# A minibinder interface on a viral metagenome methyltransferase

Target, a methyltransferase from a viral metagenome (possibly a single domain): MSIAAYIQRFGMNPIEGNSGELPNQTLRLRHLSSNVDFKHILEIGCNAGHSTDLFLSSSLAHVTSFDTQTNEYIAYCKQYIDLKYPTRHTLIVGDSKATIPMYAQVYPTVKFDLIFMDGDHSFEGALADIINCKQVAHENTILVMDDVLVNTDRHAECTIGPTNAWHQGMVRNIVQLKGYESYQEGRGMVWGSYVF

Starting binder, 80 residues: FKYKINLSPKGKKFPFAIYNSSFNEEEDKELKKKADKKVKKILKKNKDKLNSDKGMKKVLEEMMKVVFQAMKKIEKEREK

Predicted starting complex, target first:
Amino acid sequence: MSIAAYIQRFGMNPIEGNSGELPNQTLRLRHLSSNVDFKHILEIGCNAGHSTDLFLSSSLAHVTSFDTQTNEYIAYCKQYIDLKYPTRHTLIVGDSKATIPMYAQVYPTVKFDLIFMDGDHSFEGALADIINCKQVAHENTILVMDDVLVNTDRHAECTIGPTNAWHQGMVRNIVQLKGYESYQEGRGMVWGSYVF
Amino acid sequence: FKYKINLSPKGKKFPFAIYNSSFNEEEDKELKKKADKKVKKILKKNKDKLNSDKGMKKVLEEMMKVVFQAMKKIEKEREK
């Protein structure tokens, strides 16, 4: 039974996630996360659980998800993930501007091998996530940001904030671009690393 | 380990929750009781700060630290 079918049994719409209908993005995320040495993966944005399931199926890592929403779907997504992947998932609900720095403070030696940002689509929220996640990264962390476009004028509205945030991350020498892809309907994704 | 805080005075919500897998139901229960005790003390000491968004965020951060420390303790137990 899929996560979508599981959630629908409780009368909820399981398709609120953005990445579930972009097959080339799914293939790229699977490729980036398929490393047997990955111990820790961080994601921001866990509403539909699709990327959570992807990271857990493609790696041996523990996945830690930060989500700002408190809707009841998140509890059922967590239940599904725990049934399928016992002991491999932590979900932290709250404002990522507070929860990620607090996580870093309590877990000062935990660094994530892959960080997937699919959270707040405002410029300010996306940039805060870039800045705050450096605290939990190492020099080889694969930093992945959803809804960022490179070298294109075609864009979906949801890409404007994240694209501007990634650009500022590069201008401020916080992140370095290593790759990018464009997808249908004006969507895209980038990956890179932090500058230490 | 499952822990939820919802500061919601006058209709504003400042949600926080942790949902982590349990390895030992009895140990999770004991650590939850200890976290509850500390969280209640923080709320009692800071009642007057709950009238503003800034005060509520500060109180929530103090409570979050207690809950994260409880989660870390449960995770250490998993490594044994």

The site combines an exposed strand edge with a neighbouring helix. Binder Ala17 and Tyr19, in strand 2, form backbone hydrogen bonds with target Val93 and Leu91. Binder helix 2 covers a largely hydrophobic patch made of target Ile92, Met102, Tyr103, Val106 and Tyr107.

All structures and binding outcomes here are computed predictions, not measurements. Each variant alters the reference, meaning the best binder so far, and is compared with it.

## Strand 2 and helix 2

The variant p.Ile18Asn + p.Glu61Lys + p.Lys72Arg underperforms the starting design by a wide margin in silico. Binder Lys72 originally hydrogen-bonds to target Val106 and Tyr107, while binder Ile18 and Glu61 only graze the site. The variant cannot be placed reliably, so its new contacts are unknown.

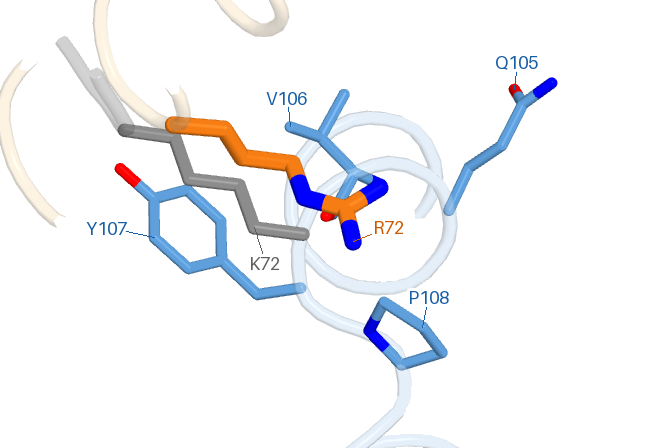
Binder p.Lys72Arg overlaid near target Val106 and Tyr107, with the old side chain gray, the new one orange and target residues blue. Here and below, any dashes link polar atoms that lie close in one sampled model; the text goes by what most predictions agree on, which may be fewer bonds.

For p.Pro15Ile + p.Ile18Met + p.Gln69Val, the predicted loss is large. In the reference, binder Pro15 rests on target Thr70, and binder Gln69 on target Val106. No dependable pose emerges, though valine's low helix propensity could contribute.

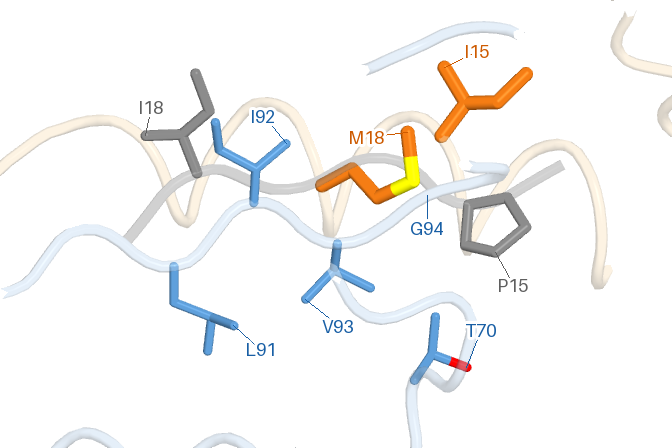
Binder p.Ile18Met and p.Pro15Ile overlaid near target Thr70, Leu91 and Ile92.

The combination p.Ile5Val + p.Ile18Val + p.Glu61Leu gives a predicted gain and becomes the reference. Binder Glu61 only brushes target Ala98 and Met102, whereas leucine settles against Met102. Replacing a charge with a nonpolar side chain beside methionine plausibly helps, but the effect is not isolated. Binder position 5, in strand 1, still lacks steady target contact, and position 18 remains marginal.

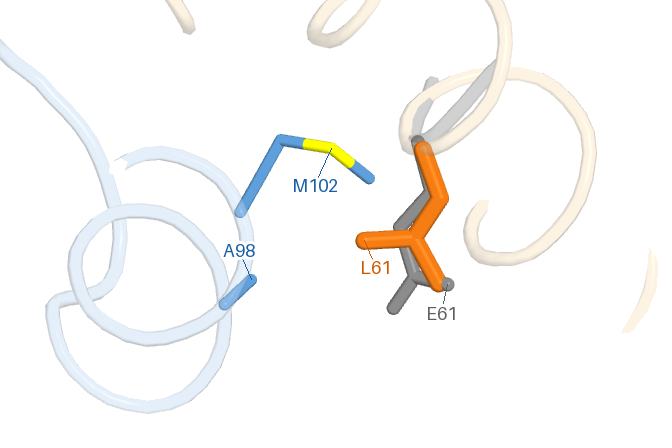
Binder p.Glu61Leu beside target Ala98 and Met102.

## The patch around target Ile92

Introducing p.Pro15Asn + p.Phe68Leu + p.Met71Gln is expected to hurt. Binder Leu68 keeps most of phenylalanine's partners but exchanges target Met102 for Tyr107. Binder Gln71 loses methionine's contacts with target Thr90 and Tyr107, and binder Asn15 leaves target Thr70. Thinner nonpolar coverage may explain the result.

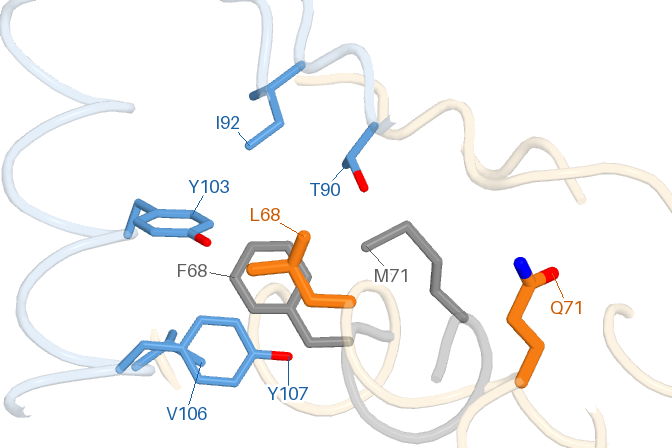
Binder p.Phe68Leu and p.Met71Gln near target Thr90, Ile92 and Tyr107.

A large predicted loss follows p.Ala17Phe + p.Phe68Ile + p.Met71Phe. In the reference, these binder positions pair with target Val93 and cover the patch around target Ile92. Redistributing so much bulk may spoil the fit, but there is no trustworthy pose to inspect.

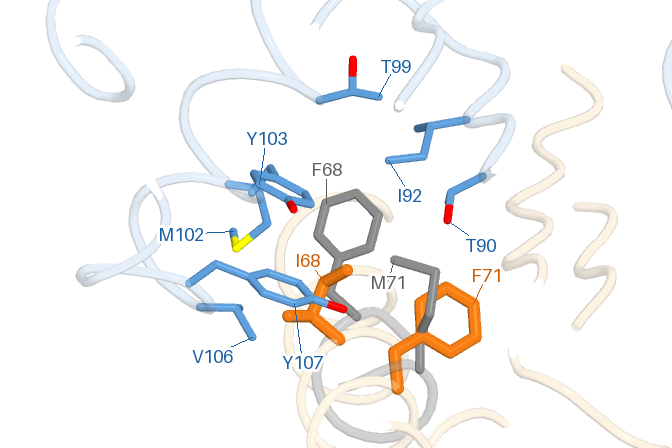
Binder p.Phe68Ile and p.Met71Phe overlaid near target Ile92, Met102 and Tyr107.

## The strand edge and adjoining loop

With p.Tyr19Trp + p.Ser21His + p.Met64Pro, the binder underperforms severely in silico. Binder Tyr19 normally lies against target Lys78, Leu91 and Val93, binder Ser21 hydrogen-bonds to target Asp82, and binder Met64 covers target Ala98, Thr99 and Met102. The new placement is uncertain; proline could disrupt helix 2.

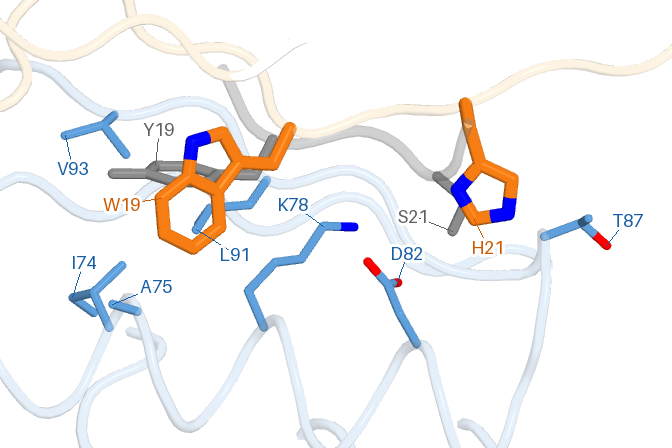
Binder p.Tyr19Trp and p.Ser21His near target Lys78, Asp82 and Leu91.

The set p.Tyr19Asn + p.Asn20Tyr + p.Ser21Leu is about neutral in silico and is not kept. Binder Asn19 preserves backbone pairing with target Leu91 but gives up packing against Leu91 and Val93. Binder Leu21 touches target Asp82 without serine's hydrogen bond. Binder Tyr20 may compensate, replacing asparagine's glancing contacts with packing against target His62, Thr87 and Thr90.

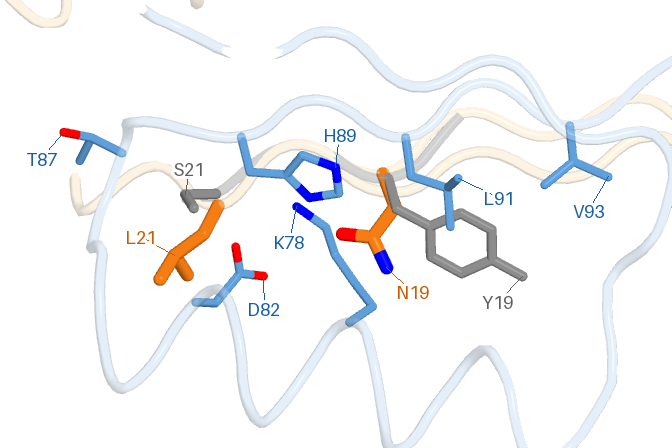
Binder p.Tyr19Asn and p.Ser21Leu near target Lys78, Asp82 and Leu91.

Together, p.Tyr19Gln + p.Asn20Tyr + p.Met64Asn are expected to hurt badly. No reliable complex results. Since binder Tyr20 is tolerated in the preceding combination, suspicion falls on Gln19 or on Asn64, which puts a short polar group where methionine meets target Met102.

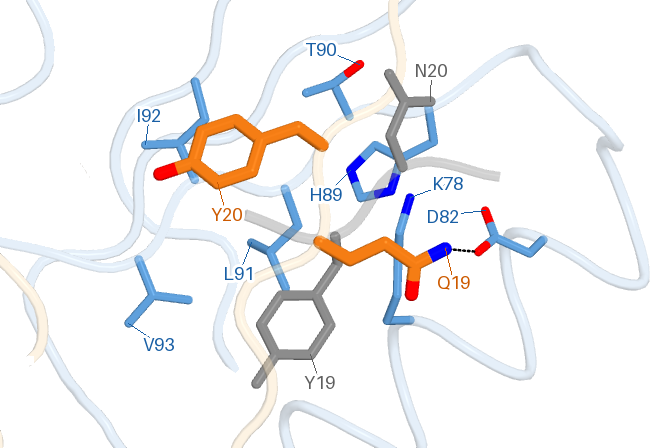
Binder p.Tyr19Gln and p.Asn20Tyr near target Lys78, Thr90 and Leu91.

## The helix face around target Met102

The variant p.Ala17Phe + p.Leu61Ile + p.Phe68His brings a steep predicted loss. Binder Leu61 and Phe68 both contact target Met102 in the reference. Histidine may be too polar for this patch, although the uncertain pose leaves the cause open.

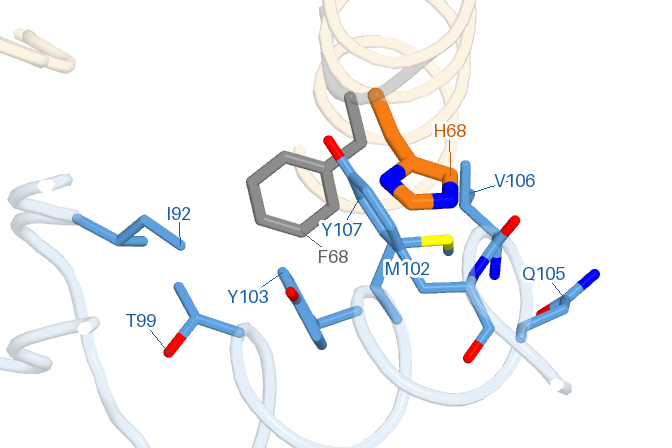
Binder p.Phe68His overlaid near target Ile92, Met102 and Tyr103.

In silico, p.Phe16Tyr + p.Ser21Trp + p.Phe68Tyr greatly underperforms. The substitutions add hydroxyls to binder rings that meet target Thr99 and the hydrophobic patch, and remove the serine bonded to target Asp82. Burying a hydroxyl could be costly, but the new contacts cannot be resolved.

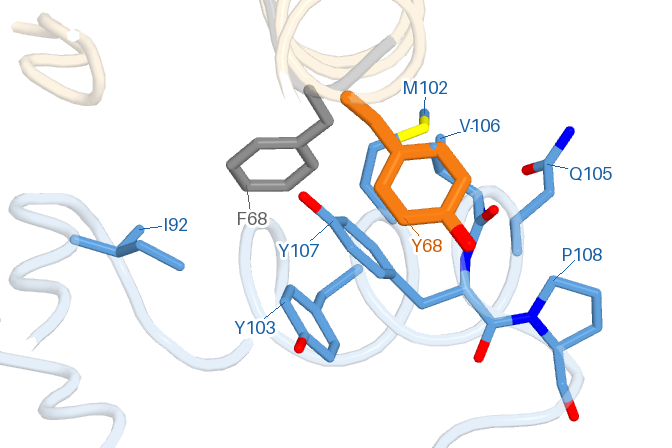
Binder p.Phe68Tyr overlaid near target Ile92, Tyr103 and Val106.

Combining p.Ser21His + p.Leu61Val + p.Phe68His produces a large predicted loss. The pose shifts, and binder Val61 and His68 hold no steady target contact. Binder His21 stays against target Thr87 but lacks the bond to Asp82. Binder Met64 and Lys65 also lose contacts, suggesting that helix 2 partly disengages.

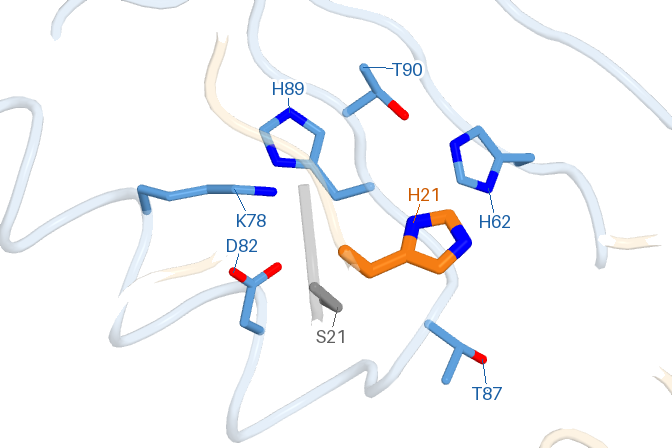
Binder p.Ser21His near target Asp82, Thr87 and His89.

## The interface rim

The substitutions p.Phe16Trp + p.Tyr19Gln + p.Lys72Arg are expected to hurt greatly. Binder Trp16 still meets target Thr99, while binder Gln19 keeps strand pairing but loses target Val93. Binder Arg72 lies against target Val106 and Tyr107 without the former hydrogen bonds, so conserving charge may not be enough here.

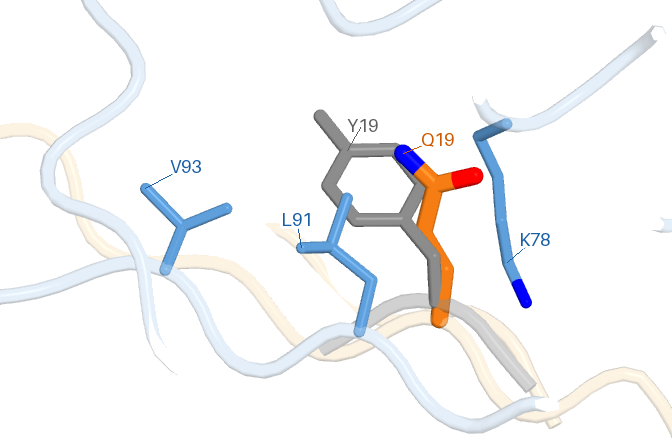
Binder p.Tyr19Gln beside target Lys78, Leu91 and Val93.

For p.Tyr19Lys + p.Lys65Met + p.Met71Arg, the prediction is a heavy loss. No convincing pose is found. Binder Lys19 might repel target Lys78, and binder Arg71 brings charge to where methionine contacts target Thr90 and Tyr107.

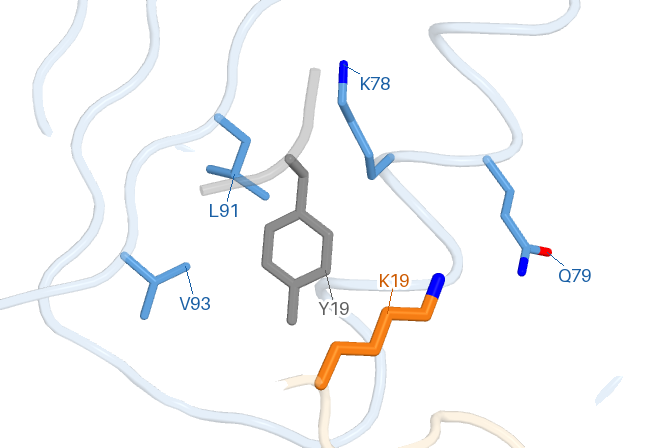
Binder p.Tyr19Lys overlaid near target Lys78, Leu91 and Val93.

A binder carrying p.Ser21Thr + p.Lys65Glu + p.Glu75Arg underperforms sharply in silico. In a shifted pose, binder Thr21 loses the hydrogen bond to target Asp82, and binder Arg75 loses the one to target Tyr107. Binder Glu65 still contacts target Met102. The missing bonds may matter, as may the two charge reversals.

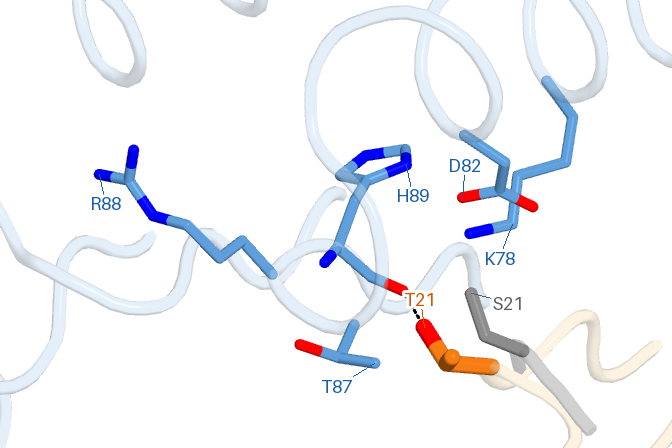
Binder p.Ser21Thr near target Asp82 and Thr87.

Making p.Pro15Leu + p.Leu61Arg + p.Lys65Ala leads to a major predicted loss. The binder docks differently: its Leu15 has no steady partner, and its positions 61 and 65 leave target Met102 and merely skim target Val171. Adding charge and shortening a side chain may weaken the cover over Met102.

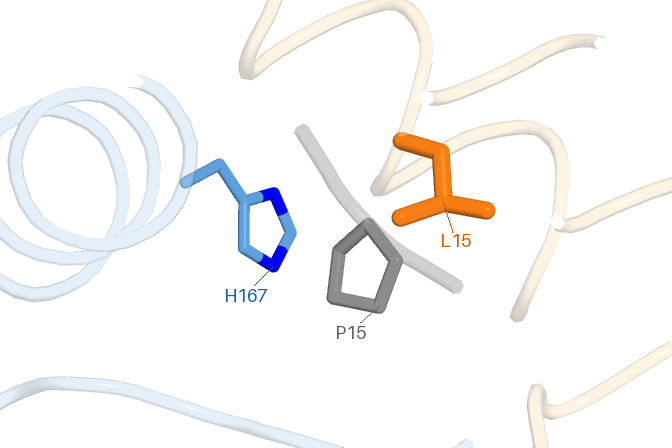
Binder p.Pro15Leu with target His167.

The variant p.Pro15Ser + p.Glu26Lys + p.Asp53Glu outperforms the reference in silico and replaces it. Binder Ser15 trades proline's packing against target Thr70 for light contact with Val93 and Gly94. Binder positions 26 and 53, in helices 1 and 2, have no steady target contact before or after. Binder Asn20 regains packing against target Thr90, while binder Phe16, Ser21 and Met71 lose some packing. These contacts do not clearly explain the gain.

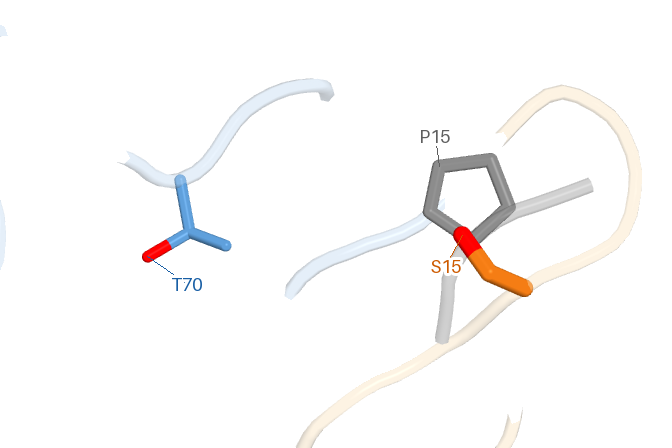
Binder p.Pro15Ser near target Thr70.

## The whole interface

The best design carries p.Ile5Val + p.Pro15Ser + p.Ile18Val + p.Glu26Lys + p.Asp53Glu + p.Glu61Leu. It far outperforms the start in silico, with a confidently modelled interface.

Final binder: FKYKVNLSPKGKKFSFAVYNSSFNEKEDKELKKKADKKVKKILKKNKDKLNSEKGMKKVLLEMMKVVFQAMKKIEKEREK

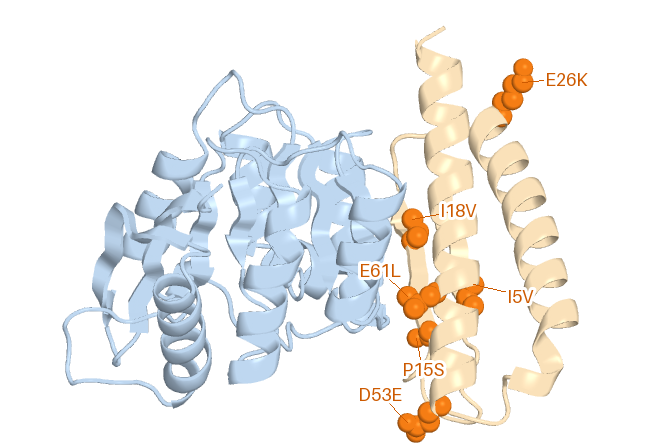
The final complex, with the target pale blue, the binder pale orange and side chains that differ from the start as orange spheres.

The predictions favor backbone pairing from binder positions 17 and 19 to target Val93 and Leu91, alongside a nonpolar helix face. Binder Leu61, Met64 and Phe68 surround target Met102, with the phenyl ring also reaching target Ile92, Tyr103 and Val106. At the edges they favor hydrogen-bonding residues: binder Asn20 to target Thr90, binder Ser21 to target Asp82, and binder Lys72 and Glu75 around target Tyr107. Binder positions 19 to 21 also tolerate an alternative arrangement that preserves strand pairing.

Because substitutions always come in groups, individual preferences remain inferences. Within that limit, the predictions favor keeping binder Ala17 small and Phe68 unchanged, while avoiding proline in helix 2, polar or charged groups at positions 61, 64 and 71, and loss of the hydrogen bonds to target Tyr107.